The target was a DUF1652 domain-containing protein from Pseudomonas.

Target sequence: MISFLELRHILETSFLPTCCICEVDVNQILTIRLISPTTHEVELTVTGIDAQSLTSSRAMARLVMEIKEEARSQASQPVKPYQRKIT

Starting nanobody, numbered sequentially along the chain: QVQLVESGGGLVQAGGSLTLSCVASGRTLLIPAMGWFRQAPGKEREFVAAINLYDGSTNYADSVKGRFTISRDDAKNTVYLQMNSLKPEETAVYYCAAERLRVNGESLGGYDYWGQGTQVTVSS

The two are predicted to dock like this:
Amino acid sequence: MISFLELRHILETSFLPTCCICEVDVNQILTIRLISPTTHEVELTVTGIDAQSLTSSRAMARLVMEIKEEARSQASQPVKPYQRKIT
Amino acid sequence: QVQLVESGGGLVQAGGSLTLSCVASGRTLLIPAMGWFRQAPGKEREFVAAINLYDGSTNYADSVKGRFTISRDDAKNTVYLQMNSLKPEETAVYYCAAERLRVNGESLGGYDYWGQGTQVTVSS
Repeated sequence: MISFLELRHILETSFLPTCCICEVDVNQILTIRLISPTTHEVELTVTGIDAQSLTSSRAMARLVMEIKEEARSQASQPVKPYQRKIT
Repeated sequence: QVQLVESGGGLVQAGGSLTLSCVASGRTLLIPAMGWFRQAPGKEREFVAAINLYDGSTNYADSVKGRFTISRDDAKNTVYLQMNSLKPEETAVYYCAAERLRVNGESLGGYDYWGQGTQVTVSS
């Protein structure tokens, strides 16, 4: 079983040279922030990640790949500001 | 963005089995969970089953545990609900739903994307 410190290290090194700040709350919900190495501004914030679902290298790799693709997609075109559904 | 299309509904006798499918298409990134909900006439929509798409873990409503199985085929972007030993009270419209991780904003809570639903009718 991987510790949160190990999880954070793996995730933060997976985005280099982009800086990644990885935080977990009391409910084991992970927040990942990507910070531009050139502008030093937050490029992307992803929240709501269940840290307990990231127990394998495959799960972590899938998450990293999807975050990188989302970051790339936002850099190439404007993101619509909201996608709200009332249920 | 994400389209969910259910199939496999129909009429089945009590005690019978049915498999529902949900195909996700469009922008399917950052979807940690997909699941099934159902709504019988005059009742509120209720949770049936969910699967985490990163670790494969599953979660079931107590009323279906042991009889229903949720599974996935990542290559086809498809989630399945195998329903065995069906009861007449399980007659409902079954909806596929997907939860997307929040990006650059506040969580909206709940499932963000929903299919149109597929009718399941269990005759006694």

All structures and binding effects described here were computed rather than measured.

## Variant 1

All told, the L53->W + V103->L + E106->D variant was predicted to bind far more weakly than the starting design. Originally, binder L53 in CDR2 made a backbone hydrogen bond to target R62. In CDR3, V103 rested against target L44 and E70, while E106 had no steady partner. The variant could not be placed reliably, and the loss could not be assigned to any one substitution.

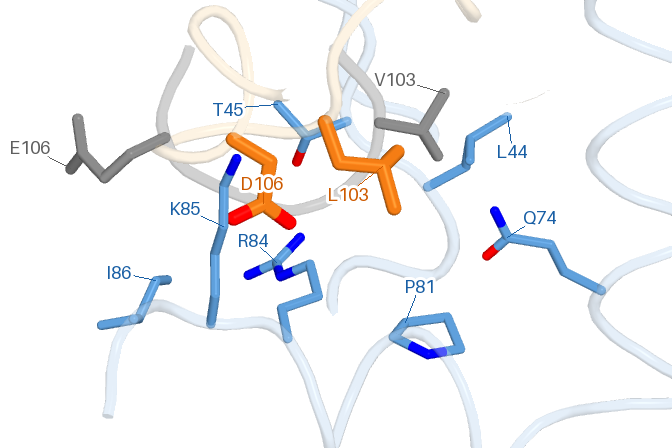
V103->L and E106->D with target residues including L44, T45 and Q74; old side chains are gray, new ones orange and target residues blue. These views use one predicted model apiece and draw its polar contacts as dashes; the text counts only contacts that most of the models share.

## Variant 2

In this binder, L30->V + Y54->F + D55->N sharply reduced predicted binding. Binder L30 in CDR1 had lain against the helical target residues E66, I67 and E70. In CDR2, Y54 had hydrogen-bonded to target E66, and D55 had touched target S53. Losing the tyrosine hydroxyl and shortening the leucine may both have hurt, but no dependable complex emerged to show this.

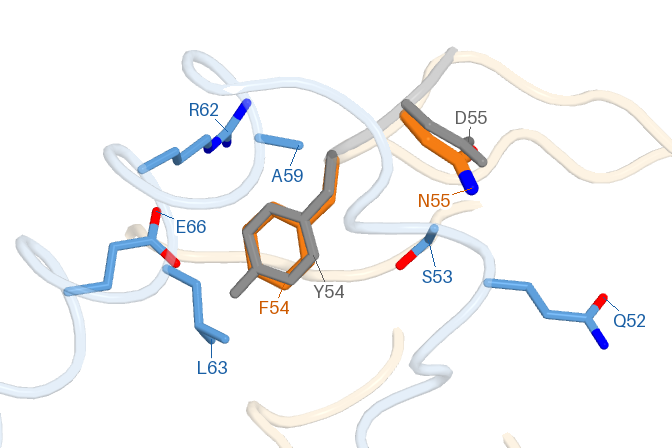
Y54->F and D55->N overlaid on the earlier pose, with target S53, R62, L63 and E66.

## Variant 3

Under Y54->W, modelled binding was worse. Besides bonding to target E66, the binder's tyrosine had packed against target R62 and L63. Tryptophan is also aromatic, but it is larger and lacks the hydroxyl, so it may have suited this helical surface less well. Its own contacts remained uncertain.

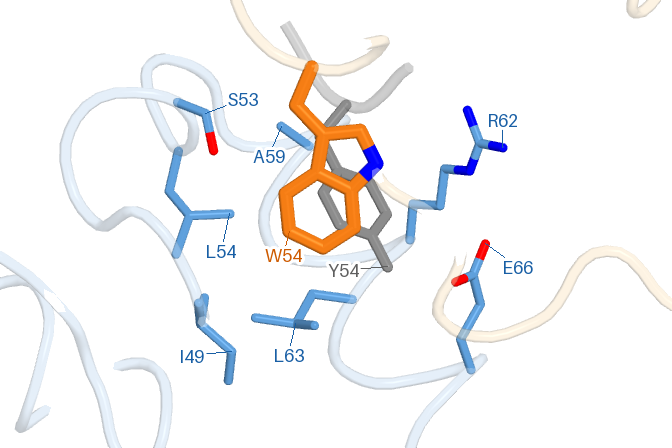
Y54->W with target residues including R62, L63 and E66.

## Variant 4

Carrying N52->R + D55->G + N104->D, the binder was expected to engage the target far less readily. Binder N52 had only grazed target S53, against which binder D55 rested. N104 in CDR3 had lain against target L44 and hydrogen-bonded to target Q74 and the backbone of T45. Aspartate lacks the amide's hydrogen-bond donor, a possible cost, although all three substitutions altered charge and the new arrangement was unresolved.

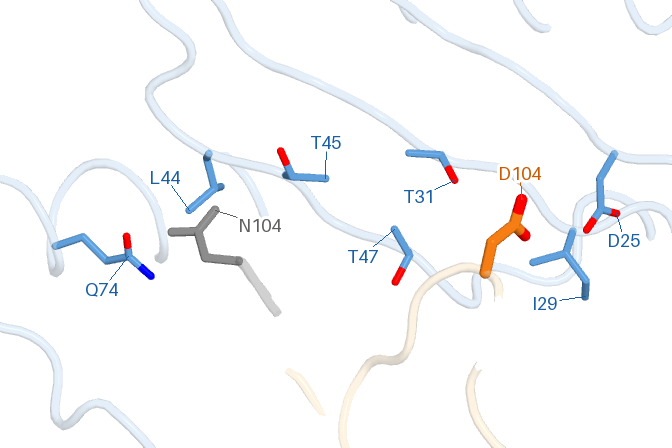
N104->D overlaid on the earlier pose, with target L44, T45 and Q74.

## Variant 5

Once the binder acquired L53->M, the complex was predicted to be far less stable, and no reliable binding geometry was found. The leucine's hydrogen bond to target R62 had been a backbone interaction, which methionine could in principle retain. The contacts therefore did not explain the loss.

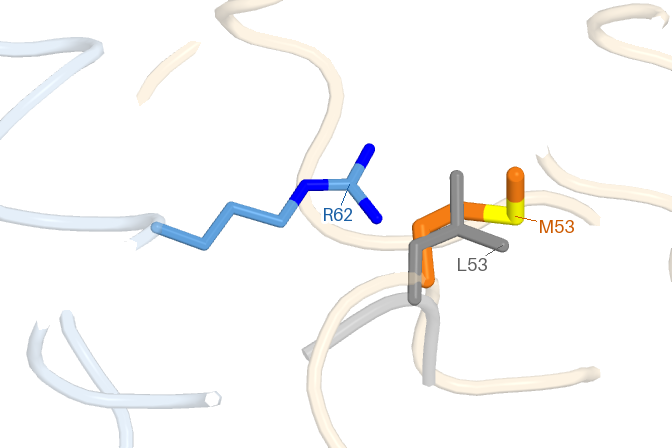
L53->M overlaid on the earlier pose, beside target R62.

## Variant 6

V103->L on the binder sent computed binding far below the running best. Valine had fitted against both target L44, on a strand, and E70, on a helix. Leucine reaches further and branches later, so a shape mismatch was plausible, though its placement was uncertain. This substitution alone was enough for a large loss like that of variant 1.

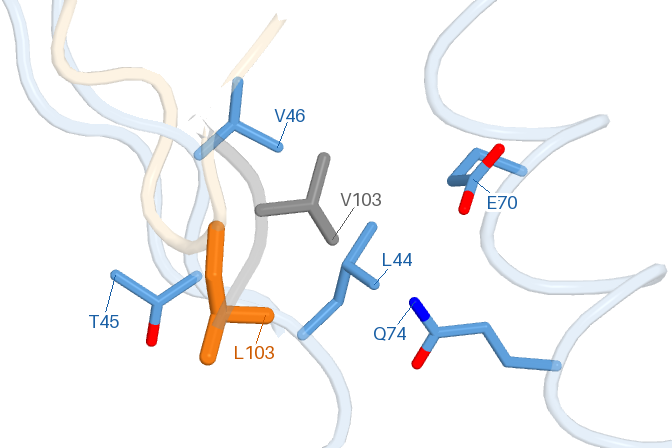
V103->L overlaid on the earlier pose, with target L44, V46 and E70.

## Variant 7

Overall, the L29->M + Y54->W + R102->L variant bound far more weakly in the prediction and had no well-defined position. Binder L29 in CDR1 had contacted target E66 and E69. R102 in CDR3 had held target T47 through backbone pairing, a further hydrogen bond and packing. Y54->W had been unfavorable alone, and the steeper fall here suggested an added cost from one or both of its companions.

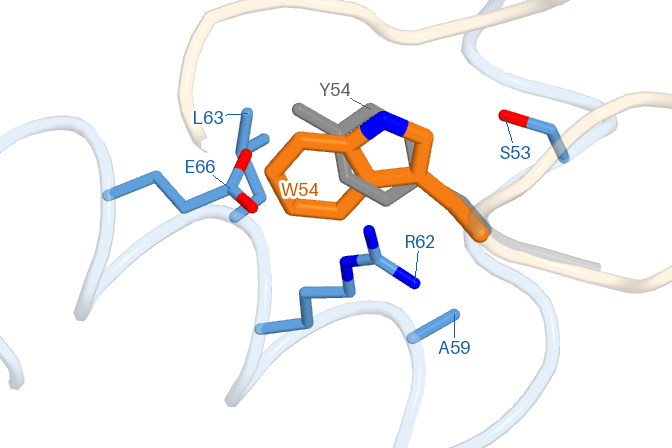
Y54->W overlaid on the earlier pose, with target R62, L63 and E66.

## Variant 8

In this nanobody, L30->I + R100->T + R102->K greatly reduced modelled binding. Binder R100 in CDR3 had formed a salt bridge with target E70, which a short, neutral threonine cannot reproduce. The other substitutions reshaped side chains facing the target helix and T47. Lost charge pairing was one possible cause, but it was not isolated, and the new contacts could not be established.

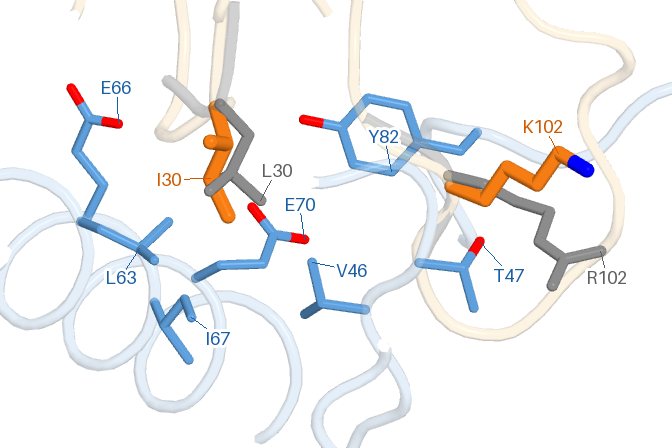
L30->I and R102->K with target T47, E66, I67 and E70.

## Variant 9

Under L30->N, predicted binding was far worse, with no trustworthy placement of the binder. The leucine had made a backbone hydrogen bond to target E66 while nestling against E66, I67 and E70. Asparagine branches similarly but is polar, which suggested that this patch favored a nonpolar partner for the isoleucine and the aliphatic stems of the glutamates.

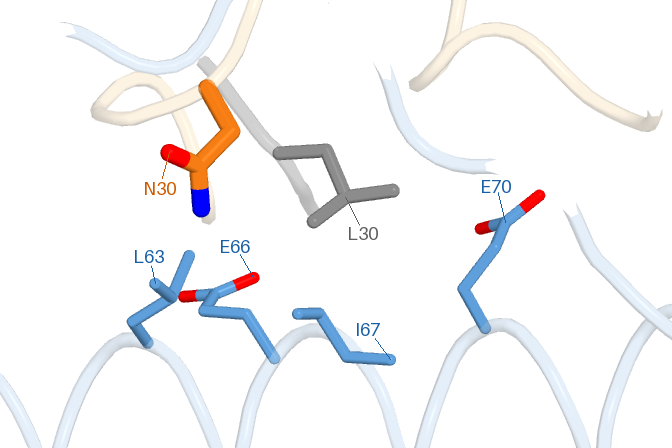
L30->N with target L63, E66, I67 and E70.

## Variant 10

With I31->L, the binder was predicted to bind much less readily. This CDR1 isoleucine had only brushed target E66, and the variant gave no dependable structure of the complex, so direct contacts did not account for the result. An effect on loop shape was conceivable.

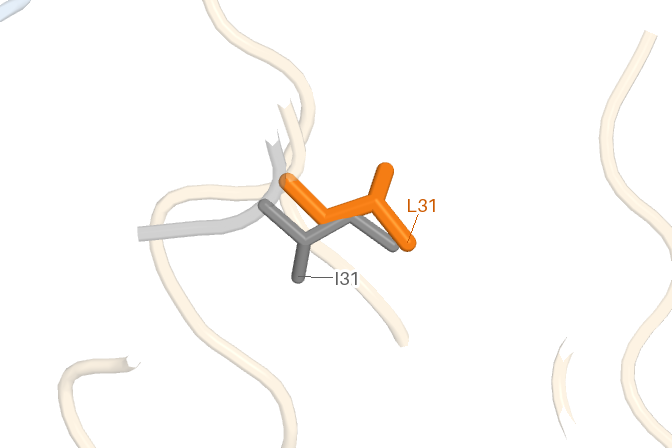
I31->L, with no target residue near enough to be drawn.

## Variant 11

With V103->R in the binder, the complex was expected to be far less stable. Arginine might in principle have paired with target E70, but no convincing arrangement appeared. A long, charged side chain was probably a poor substitute for the compact valine against target L44 and E70. The starting design remained the running best.

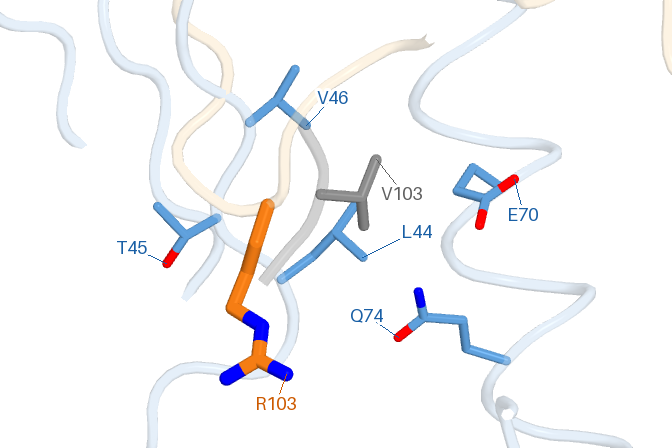
V103->R overlaid on the earlier pose, with target L44, E70 and Q74.

## Variant 12

P32->S + D55->S + D112->A on the binder raised predicted binding above the running best, and all three substitutions were carried forward. Binder S55 rested against target S53, as the aspartate had. Neither position 32 in CDR1 nor position 112 in CDR3 had a steady target contact before or after. Removing two negative charges may have suited a site rich in glutamate, or replacing proline may have relaxed CDR1, but the contacts did not explain the gain and no substitution could be credited individually.

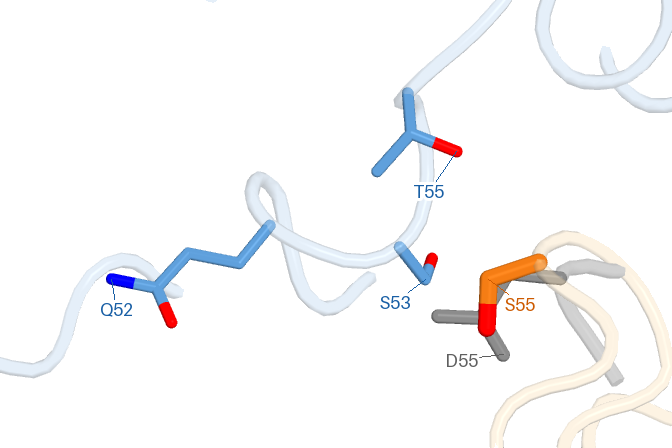
D55->S with target Q52, S53 and T55.

## Variant 13

All told, the S107->E variant was predicted to bind about as strongly as the new running best, and it was not retained. Neither serine nor glutamate at this CDR3 position made a lasting target contact, which was consistent with the tolerance of an added charge.

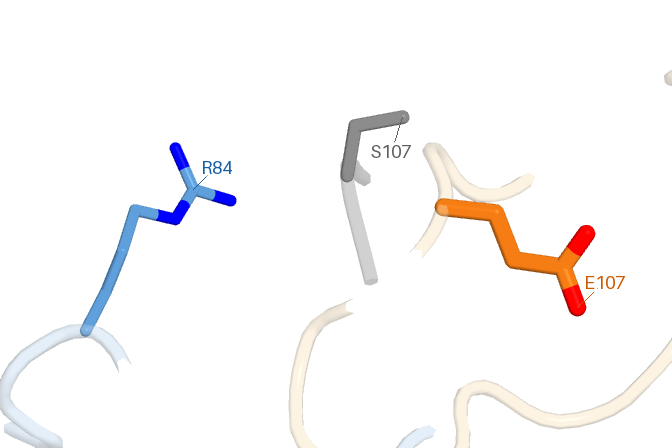
S107->E with target R84.

## Variant 14

In this binder, L53->M left computed binding essentially unaltered and was not adopted. Methionine preserved the backbone hydrogen bond to target R62. The same substitution had caused a large predicted loss in variant 5, so its effect depended on the surrounding sequence. The starting design may simply have been easier to unsettle, a reason for caution in interpreting the early losses.

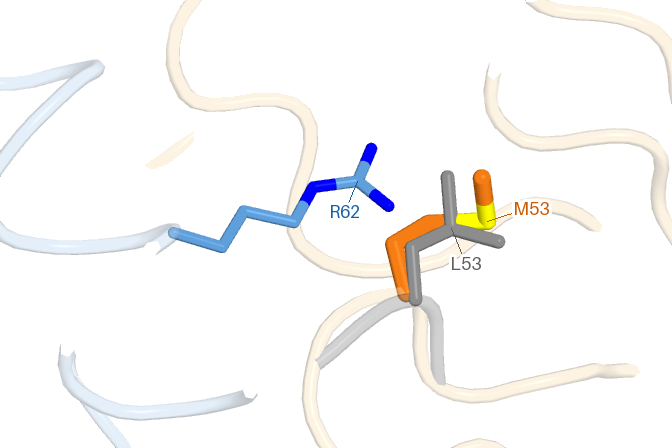
L53->M beside target R62.

## Variant 15

Under R102->L + V103->R + N104->I, modelled binding was far worse, and the binder's position became uncertain. This CDR3 segment had run along a target strand, with binder R102 and N104 pairing backbone to backbone with target T47 and T45, respectively. Replacing three consecutive side chains may have disturbed that alignment. V103->R, already damaging alone in the starting design, was a plausible contributor.

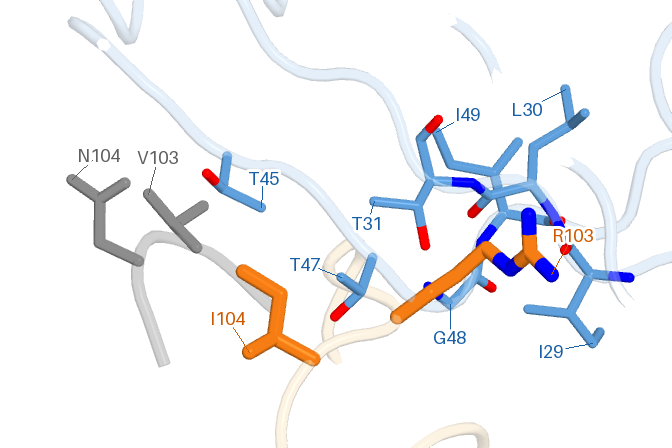
V103->R and N104->I overlaid on the earlier pose, with target T45, T47, G48 and I49.

## Variant 16

Bearing V103->I, the binder was expected to bind much as before, and valine was kept. Isoleucine maintained the packing against target L44 and E70. Unlike leucine and arginine, it shares valine's beta branching, which favors an extended backbone and may explain the tolerance. Those two residues had been tested singly only in the starting design, however, so the comparison was imperfect.

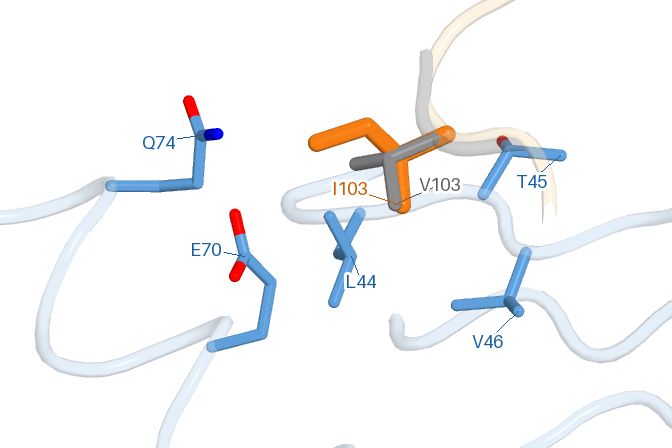
V103->I with target L44, V46 and E70.

## Variant 17

When the binder acquired L53->W, the predicted complex became less stable. The backbone hydrogen bond to target R62 gave way to a glancing contact, and binder framework residue R72 no longer lay near that arginine. The bulky ring may have shifted the local geometry, with the lost bond outweighing any relief from separating like charges.

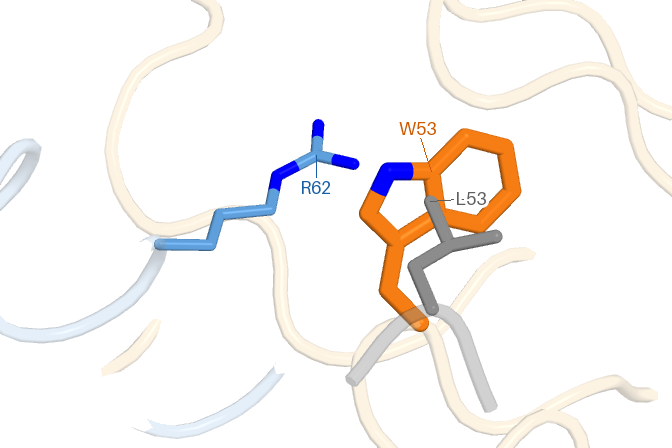
L53->W beside target R62.

## Variant 18

L108->G on the binder improved computed binding over the running best and was carried forward. Neither residue at this CDR3 position touched the target steadily, and binder R102 lost a hydrogen bond to target T47 while keeping its backbone pairing. The contacts thus did not explain the gain. Glycine's flexibility may have let the loop settle more easily.

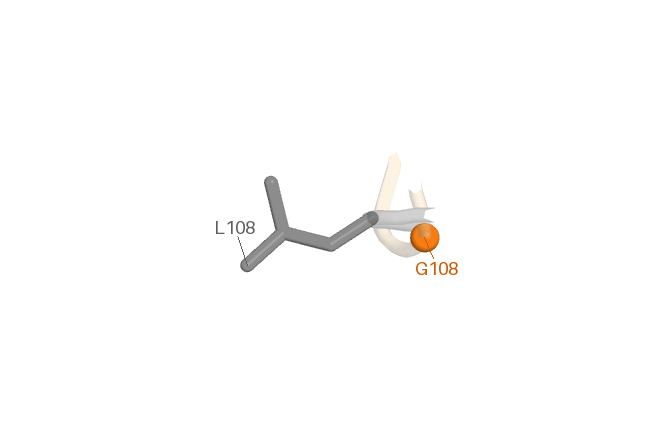
L108->G, with no target residue near enough to be drawn.

## Variant 19

On balance, the L53->I variant was predicted to bind about as well as the running best, and it was not kept. Isoleucine only skimmed target R62, where leucine had made a backbone hydrogen bond. That bond therefore seemed dispensable here, suggesting that the cost of tryptophan had owed more to its bulk.

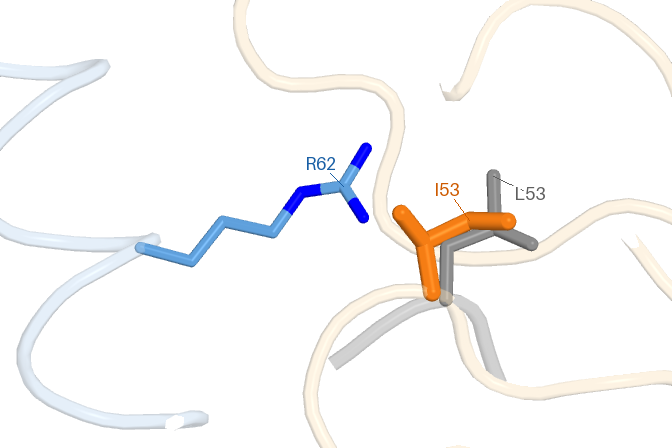
L53->I beside target R62.

## The resulting design and the target's preferences

The best design overall carried P32->S + D55->S + L108->G + D112->A. It was predicted to bind far better than the starting nanobody, although its interface was modelled with only moderate confidence.

Final sequence: QVQLVESGGGLVQAGGSLTLSCVASGRTLLISAMGWFRQAPGKEREFVAAINLYSGSTNYADSVKGRFTISRDDAKNTVYLQMNSLKPEETAVYYCAAERLRVNGESGGGYAYWGQGTQVTVSS

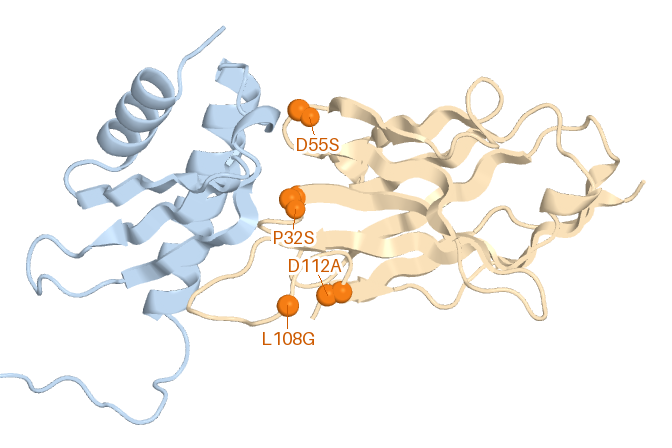
The whole final complex, with the target pale blue, the binder pale orange and side chains that differ from the start as orange spheres.

The predictions favored a binder that engaged both a helix and a strand of the target. Along the helix, binder L29 and L30 supplied nonpolar packing across target E66, I67, E69 and E70, while binder Y54 set its ring against target R62 and L63 and hydrogen-bonded to E66. Complementary charges accompanied this packing, with binder R27 and R100 pairing with target E70 and binder D74 with target R62, although none of these salt bridges was tested alone. Along the strand, binder L101 covered target V46, G48 and I49, and binder R102 and N104 paired with the backbone of target T47 and T45. Between them, position 103 appeared to prefer a beta-branched, nonpolar side chain, valine or isoleucine, against target L44.

On the binder, the predictions argued against asparagine at 30, leucine at 31, tryptophan at 53 or 54, leucine or arginine at 103, and wholesale replacement of 102 to 104, with the caveat that most of these were tried in the apparently more fragile starting design. They favored preserving the helix packing and strand pairing while placing smaller, uncharged residues at selected loop positions on or beyond the edge of the interface.